Nanobody designs against a putative alpha-L-glutamate ligase

The target was a putative alpha-L-glutamate ligase, or possibly one domain of it. The site joined a short helix, neighbouring strands rich in charged residues, and a proline-rich loop near the C-terminus.

Target sequence: MKTFDHLSVIGLREWVALPDLGVAGLRAKIDTGASTSSLHATDVETFERDGQPWVRFTAHLGTVVQLRHRRCEAPLVTRKTIKSSNGHAQVRYVIRTALALGDRVWEVEFTLACRKAMRYRLLLGSKALIHGQLVVNPGLKYVQDKPAFPATLSPVTGAA

Starting nanobody: QVQLVESGGGSVQPGGSLRLSCVVSGYTSNIFFMGWFRQVPGKGLEWVSGIEVQFGDTYYADSVKGRFTISQDNAKNTVYLQMNSLKPEDTAMYYCAALAPYSSRRGRYSYWGKGTQVTVSS

A model of the two together, with the target as the first chain:
């Protein structure tokens, strides 16, 4: 019988943080049926910084009664062509940024998408779950403590 | 680059109060989060409190909730930690830290002060 002692259990929903985007808390929908992760973003622009491609976008934070917006910048990883159900190709921009969930922090690639009817602004796909060493119990929600962000980020060198 | 300088440490009796300050200098426009950490010799670094700079949301470790208050004065580029009802177990070196995005330590606090000692003893 295989052992899975290195894996942590999460629910279908978890609180996450995106510290390099200035996002202290955001509810994530966990979707093992999606290979890649996505983040709701509007007003996406590309630009150059020090000869490298970057994207600038608006992240949608907060609740429906207290909306908050943050203009974020991230290095552009790549562009993806996504084929819609009607056969039209769409270009999506991909970023890589730190994701904090529970006491774990790792780099996750996010496709930036505008999804006007999204209930959850962040979708966490199977690649991120594998790299984060996570398994999903679909009968649970919020198994991990909400990050006391930015408390879940350990210092690299600690005080000495 | 960002530099952090703590002050306000010292010795107090149990039940006393201290106010720590962290003055932030250098290029500060992209700092999203500031925090306080503490360390007792021979133990690991412990997070104490944090503040999200743009929206002002504050966060506290359970061990200090209700006794400590983090705040900021953006006009002075200063973050404060008001420590009330101090206990001997609060004795530690206190460090101010800042998270700047896409630093060399992704998703981690990038800038640290040198610390200020807090000693609570009778």
């Amino acid at each position: 019988m295989k052992t899975f002692d290195h894996l942590s259990v999460i629910g279908l929903r978890e609180w996450v943080a995106l510290p390099d985007l200035g996002v202290a808390g955001l509810r994530a929908k966990i979707d093992t049926g999606a290979s890649t992760s996505s983040l709701h973003a509007t007003d996406v622009e590309t630009f150059e910084r020090d000869g490298q491609p970057w994207v600038r976008f608006t992240a949608h934070l907060g609740t429906v009664v207290q909306l908050r917006h943050r203009r974020c910048e991230a290095p552009l990883v790549t562009r993806k062509t996504i084929k819609s159900s009607n056969g039209h190709a769409q270009v999506r921009y991909v970023i890589r940024t730190a994701l904090a969930l529970g006491d774990r922090v790792w780099e996750v690639e996010f496709t930036l998408a505008c999804r006007k009817a999204m209930r959850y602004r962040l979708l966490l796909g199977s690649k991120a779950l594998i790299h984060g060493q996570l398994v999903v119990n679909p009968g649970l929600k919020y198994v991990q403590d909400k990050p006391a962000f930015p408390a879940t980020l350990s210092p690299v060198t600690g005080a000495a | 680059q960002v530099q952090l300088v703590e002050s306000g440490g010292g010795s107090v009796q149990p039940g006393g109060s201290l106010r720590l300050s962290c003055v932030v200098s250098g290029y500060t426009s992209n700092i999203f989060f500031m925090g306080w950490f503490r360390q007792v010799p021979g133990k690991g670094l412990e997070w104490v409190s944090g503040i999200e700079v743009q929206f002002g949301d504050t966060y506290y470790a359970d061990s200090v909730k209700g006794r400590f208050t983090i705040s900021q004065d953006n006009a002075k580029n200063t973050v404060y930690l008001q420590m009330n009802s101090l206990k001997p177990e609060d004795t530690a070196m206190y460090y101010c830290a800042a998270l700047a995005p896409y630093s060399s330590r992704r998703g981690r606090y990038s800038y640290w002060g040198k610390g200020t000692q807090v000693t609570v003893s009778s």

Numbering runs sequentially along each chain, not by an antibody scheme. All structures and outcomes here were computed, and none was tested experimentally. Every swap was in the nanobody, and each design was compared with the parent, the best design up to that point.

Design 1. Tyr59→Gln + Leu99→Lys + Arg105→Ile. In CDR2, Tyr59 rested on the target's Pro150. In CDR3, Leu99 grazed target Pro19 and Leu153, and Arg105 grazed Val156. The result was a large predicted loss, with no reliable docking. Removing a ring and putting a charge near nonpolar residues may both have hurt.

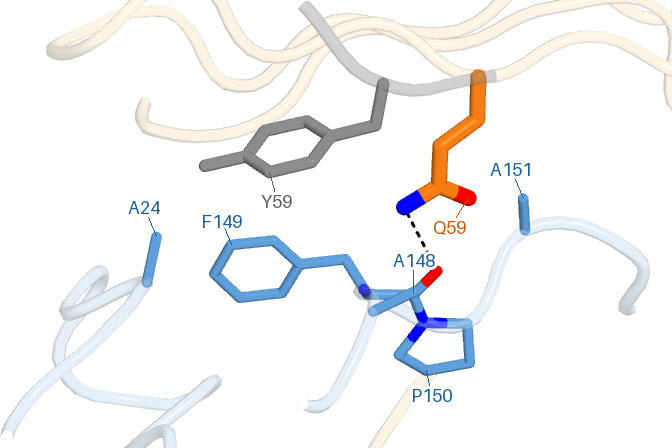
Tyr59→Gln near target Phe149, Pro150 and Ala151, with the old side chain gray, the new one orange and the target's residues blue. Dashes in these pictures mark polar contacts in a single prediction; the text goes by what most predictions agree on, which may be fewer bonds.

Design 2. Phe33→Arg + Arg105→Asn + Gly107→Leu. Phe33 in CDR1 lay against target Gly22, Ala24, Phe149 and Pro150. Arg105 brushed Val156, and the backbone of Gly107 in CDR3 hydrogen-bonded to target Asp20. The design underperformed badly in silico and could not be placed with confidence. Arginine probably suited the nonpolar patch poorly, and leucine may have crowded the loop.

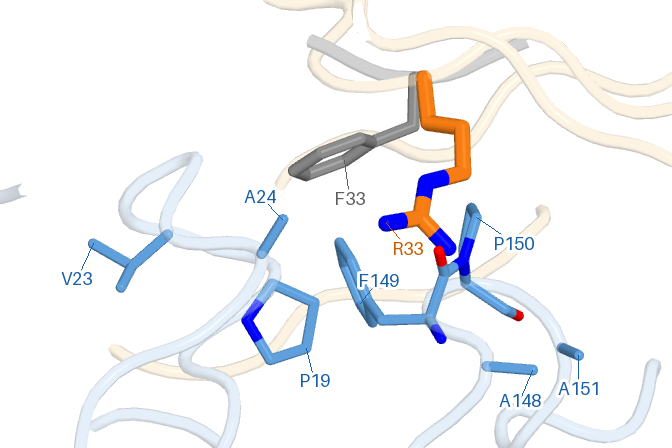
Phe33→Arg overlaid on the parent's pose, near target Ala24, Phe149 and Pro150.

Design 3. Asp57→Ile + Tyr109→Ala. Asp57 in CDR2 formed a salt bridge with target Arg68, while Tyr109 in CDR3 leaned on Pro150. The predicted effect was strongly negative, and no dependable pose emerged. Isoleucine cannot pair with a charge and alanine covers little of a proline, so either swap could have been responsible.

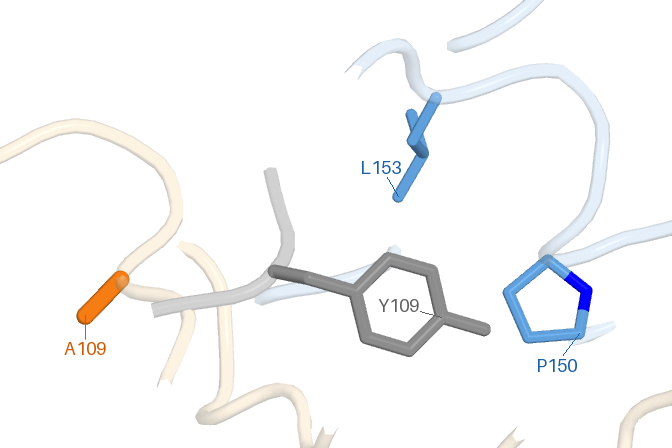
Tyr109→Ala overlaid on the parent's pose, near target Pro150 and Leu153.

Design 4. Asp57→Ile + Leu99→Asn. Asp57 paired with target Arg68, and Leu99 lightly touched Pro19 and Leu153. This pair was predicted to weaken binding. The nanobody docked differently, with Ile57 against target Arg79 and Asn99 hydrogen-bonded to target Gln52. Both designs carrying Ile57 had lost the original pose, suggesting that the Arg68 salt bridge helped hold it.

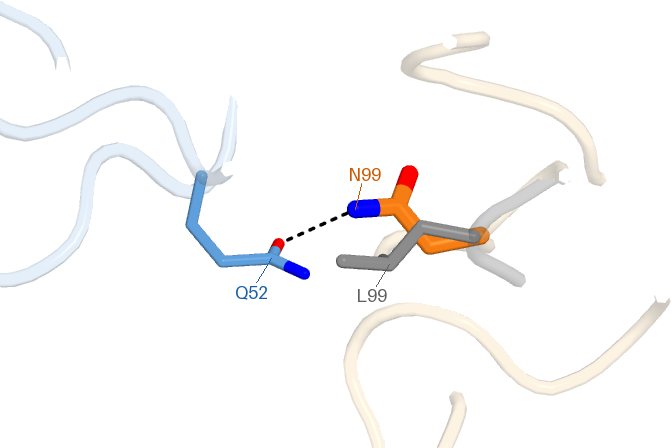
Leu99→Asn near target Gln52, with the parent overlaid on the new pose.

Design 5. Phe33→Glu + Arg108→Val. Phe33 covered the patch around target Phe149, and Arg108 in CDR3 lay against Val156. A large predicted loss followed, without a credible complex. Burying a carboxylate against nonpolar residues is costly and was the likelier cause, though it was not tested alone.

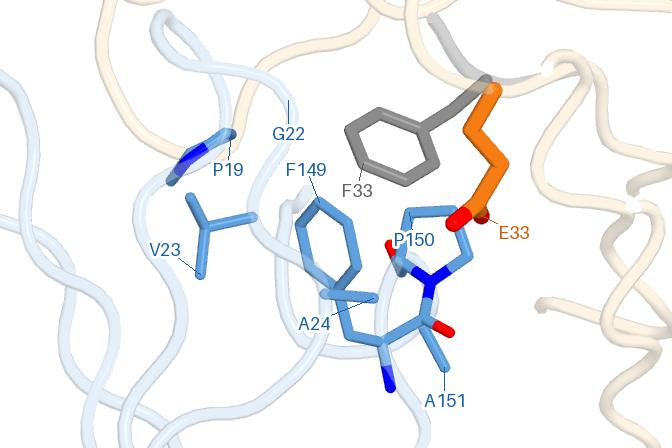
Phe33→Glu overlaid on the parent's pose, near target Gly22, Phe149 and Pro150.

Design 6. Pro101→Val + Gly107→Glu. Both were CDR3 positions near target Asp20, which Pro101 skimmed and Gly107 hydrogen-bonded through its backbone. The design underperformed in silico. The pose shifted, with Val101 against Asp20 and Glu107 making no lasting contact. The nanobody's Arg108 left Val156 for Pro19 and a salt bridge with Asp20. These gains apparently did not compensate, perhaps because Asp20 repelled the glutamate or the loop needed glycine's flexibility.

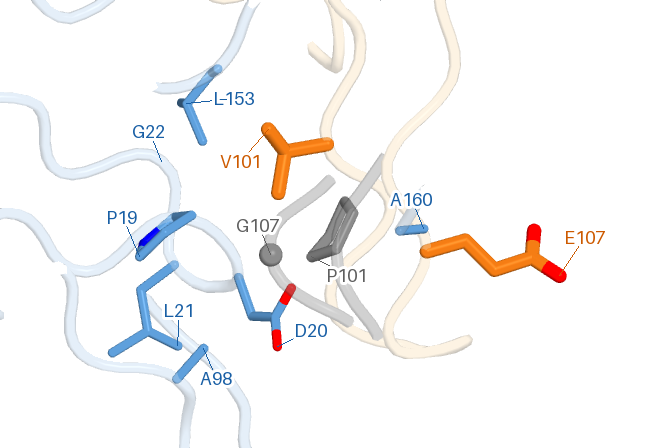
Pro101→Val and Gly107→Glu near target Pro19, Asp20 and Leu21.

Design 7. Phe33→Asn + Ala100→Lys. Phe33 sat against target Phe149 and Pro150, whereas Ala100 in CDR3 had no regular partner. Binding was predicted to weaken greatly, and the docking was uncertain. Positive, negative and neutral polar residues at 33 had now all accompanied large losses, suggesting a need for the ring, although each came with other swaps.

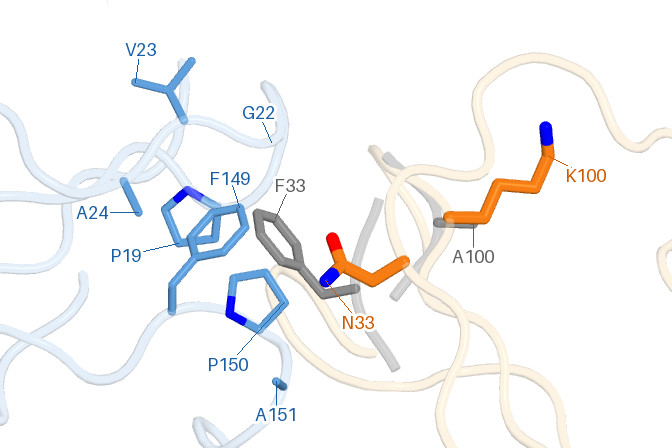
Phe33→Asn and Ala100→Lys near target Gly22, Phe149 and Pro150.

Design 8. Phe33→Tyr + Arg106→Ser. Phe33 occupied the same nonpolar patch, and Arg106 in CDR3 formed a salt bridge with target Glu107. The design outperformed the parent in silico and replaced it. Tyr33 stayed against Gly22, Phe149 and Pro150 but left Ala24, while Ser106 hydrogen-bonded to Asp20. The nanobody's Gln54 stopped packing against Arg70. Keeping the ring probably preserved the fit, and serine's short-range bond may have steadied CDR3, but the two effects could not be separated.

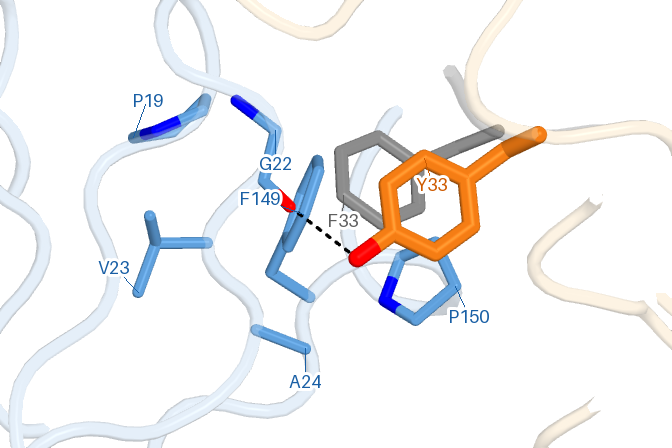
Phe33→Tyr near target Gly22, Phe149 and Pro150.

Design 9. Ala100→Leu + Pro101→Ala + Ser106→Arg. Ala100 had no consistent contact, while Pro101 rested on target Asp20 and Ser106 hydrogen-bonded to it. The predicted effect was sharply negative, leaving no trustworthy pose. The starting design had accommodated Arg106, so the bulkier leucine or the loss of proline's rigidity may well have contributed.

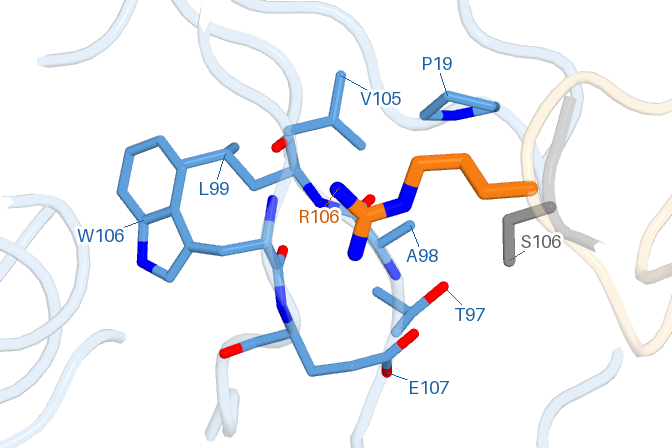
Ser106→Arg overlaid on the parent's pose, near target Thr97, Ala98 and Glu107.

Design 10. Glu52→Ser + Ser106→Asn. Glu52 in CDR2 formed a salt bridge with target Arg70, and Ser106 bonded to Asp20. The design underperformed by a wide margin in silico, with no convincing placement. Serine removed the charge facing Arg70, and asparagine may have been too long to reproduce the bond to Asp20.

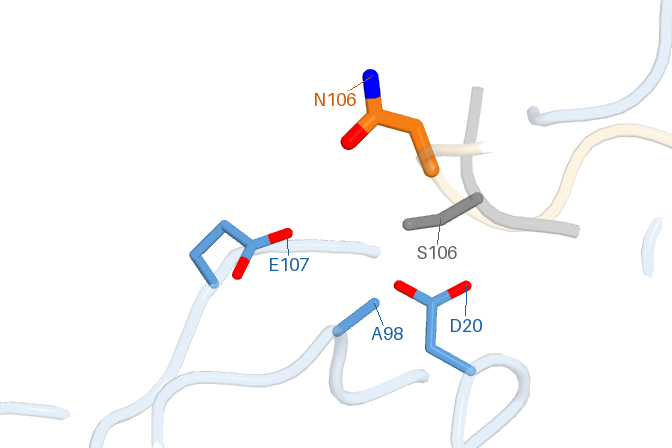
Ser106→Asn near target Asp20, Ala98 and Glu107.

Design 11. Glu52→Asp + Tyr59→Ser. Glu52 paired with target Arg70, and Tyr59 lay on Pro150. This was a predicted gain, and the design became the parent. Asp52 kept the salt bridge, while Ser59 only grazed Ala151. The nanobody's Tyr102 gained contact with target Glu73, but Phe32 lost Gly22 and Tyr109 lost Leu153. The shorter acid may have seated CDR2 better. The ring at 59 was evidently dispensable here, making its removal a less likely explanation for design 1.

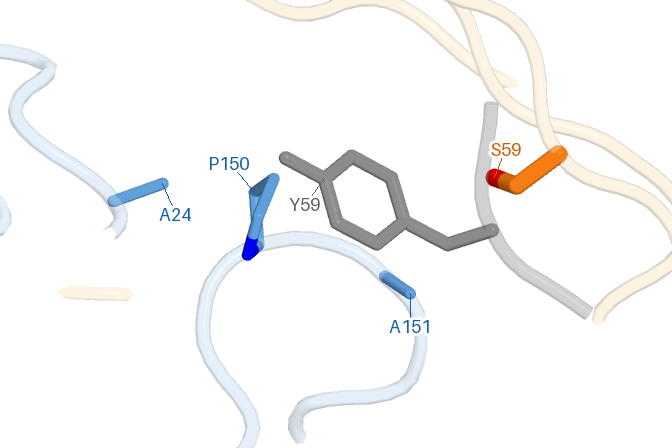
Tyr59→Ser near target Ala24, Pro150 and Ala151.

Design 12. Pro101→Ala + Ser106→Lys + Gly107→Asn. Pro101 and Ser106 engaged target Asp20, and Gly107 now only brushed Pro19, Phe149 and Leu153. These swaps were predicted to weaken binding markedly. In a shifted pose, Ala101 met target Leu21, Arg70 and Cys72, and new backbone hydrogen bonds tied CDR3 to Glu73 and Asp20. However, Lys106 and Asn107 found no stable partners, and Tyr33 lost its packing and backbone hydrogen bond at target Gly22. Reshaping CDR3 seemed to have displaced CDR1 too.

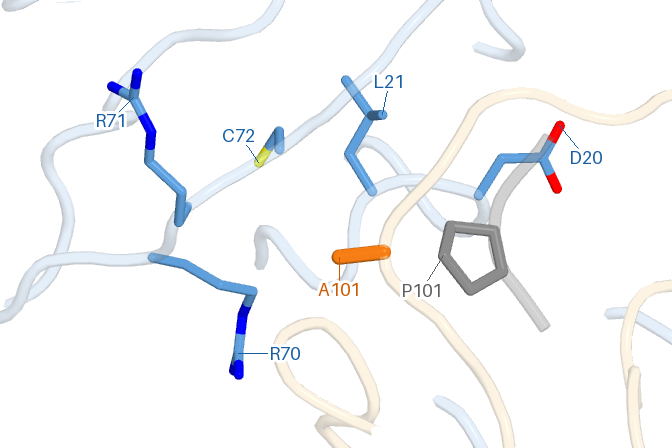
Pro101→Ala near target Leu21, Arg70 and Cys72, with the parent overlaid on the new pose.

Design 13. Ser103→Ile + Gly107→Ala. In CDR3, Ser103 skimmed target Asp20, and Gly107 lay just within reach of Pro19, Phe149 and Leu153. The outcome was a large predicted loss. The pose moved, and neither new residue held a contact. Arg108 gained a salt bridge with target Asp20, but Tyr33 lost Gly22 and Pro101 lost Asp20. Every replacement of Gly107 had accompanied a loss, hinting that the loop needed glycine's backbone freedom.

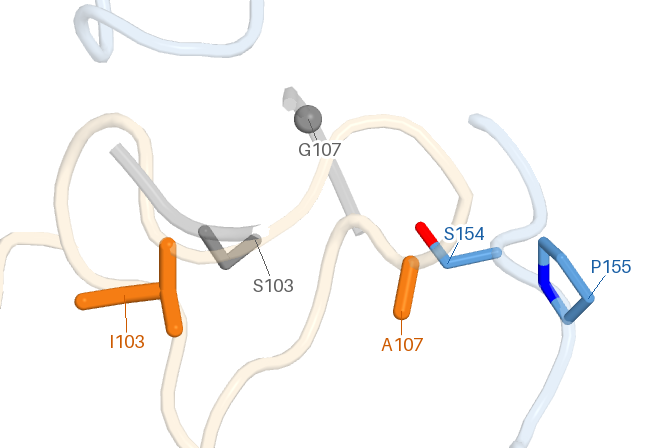
Ser103→Ile and Gly107→Ala with target Ser154 and Pro155, the parent overlaid on the new pose.

Design 14. Gln54→Glu + Ser59→Tyr + Ala100→Gln. Gln54 in CDR2 hydrogen-bonded to target Arg70 and the backbone of His69. Ser59 grazed Ala151, and Ala100 grazed Asp20. The combination was predicted to strengthen binding and was carried forward. Glu54 lay along Arg70 and formed a salt bridge with it, Tyr59 regained Pro150, and Gln100 remained peripheral. In CDR1, Asn30 reached target Glu73 and Phe32 recovered Gly22. Added negative charge at Arg70 was a plausible cause, as was the restored ring.

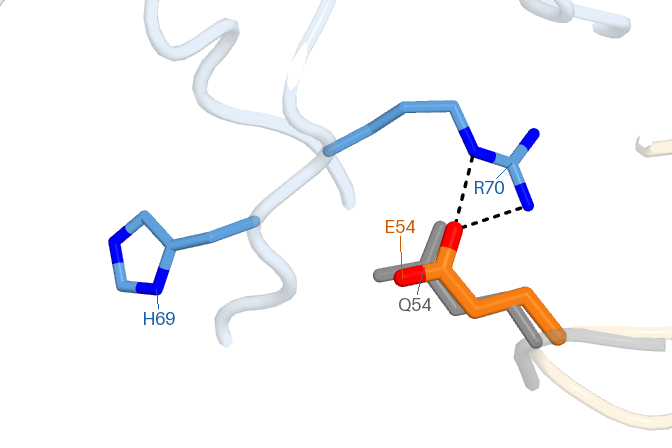
Gln54→Glu near target His69 and Arg70.

Design 15. Asp52→Glu + Ser106→Lys. Asp52 paired with target Arg70, and Ser106 bonded to Asp20. The predicted effect was large and negative. Glu52 kept the salt bridge, but Lys106 had no steady partner. As the pose shifted, the nanobody's Asn30 lost Glu73 and Phe55 lost Leu61 and His69. Earlier parents had tolerated Glu52, so lysine was the stronger suspect, although the longer acid might have crowded Glu54.

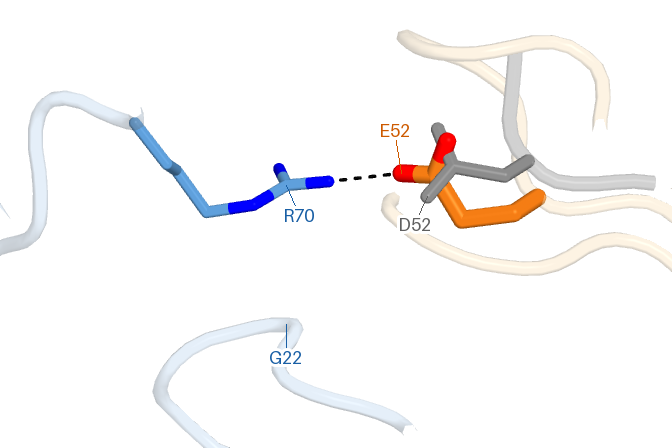
Asp52→Glu near target Gly22 and Arg70.

Design 14 was the best overall, far outperforming the start in silico with a confidently modelled interface. It carried Phe33→Tyr + Glu52→Asp + Gln54→Glu + Ala100→Gln + Arg106→Ser.

Final nanobody: QVQLVESGGGSVQPGGSLRLSCVVSGYTSNIFYMGWFRQVPGKGLEWVSGIDVEFGDTYYADSVKGRFTISQDNAKNTVYLQMNSLKPEDTAMYYCAALQPYSSRSGRYSYWGKGTQVTVSS

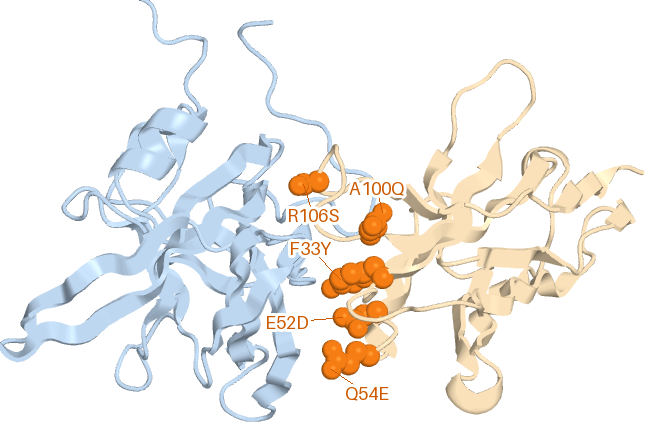
The final complex, with the target pale blue, the nanobody pale orange and side chains that differ from the start as orange spheres.

No swap was tested alone, so the preferences of this target remained inferences. The predictions favored acids in CDR2, with Asp52 and Glu54 facing target Arg70 and Asp57 facing Arg68. They favored an aromatic ring at nanobody position 33 against target Gly22, Phe149 and Pro150. Tyr59 also met Pro150, though serine was tolerated there. Phe32 and Phe55, never varied, flanked Arg70.

In CDR3, the predictions favored Pro101 and a small hydroxyl side chain at 106 beside target Asp20, with glycine kept at 107. Tyr102, also never varied, spanned target Asp20, Trp54, Glu73 to Pro75, and Thr97. The predictions argued against charged or small polar residues at 33, removing the acids at 52 or 57, long side chains at 106 and any side chain at 107. They also disfavored polar replacements for Leu99, which lay against target Phe149, and trimming Tyr109, which hydrogen-bonded to the backbone of Pro150.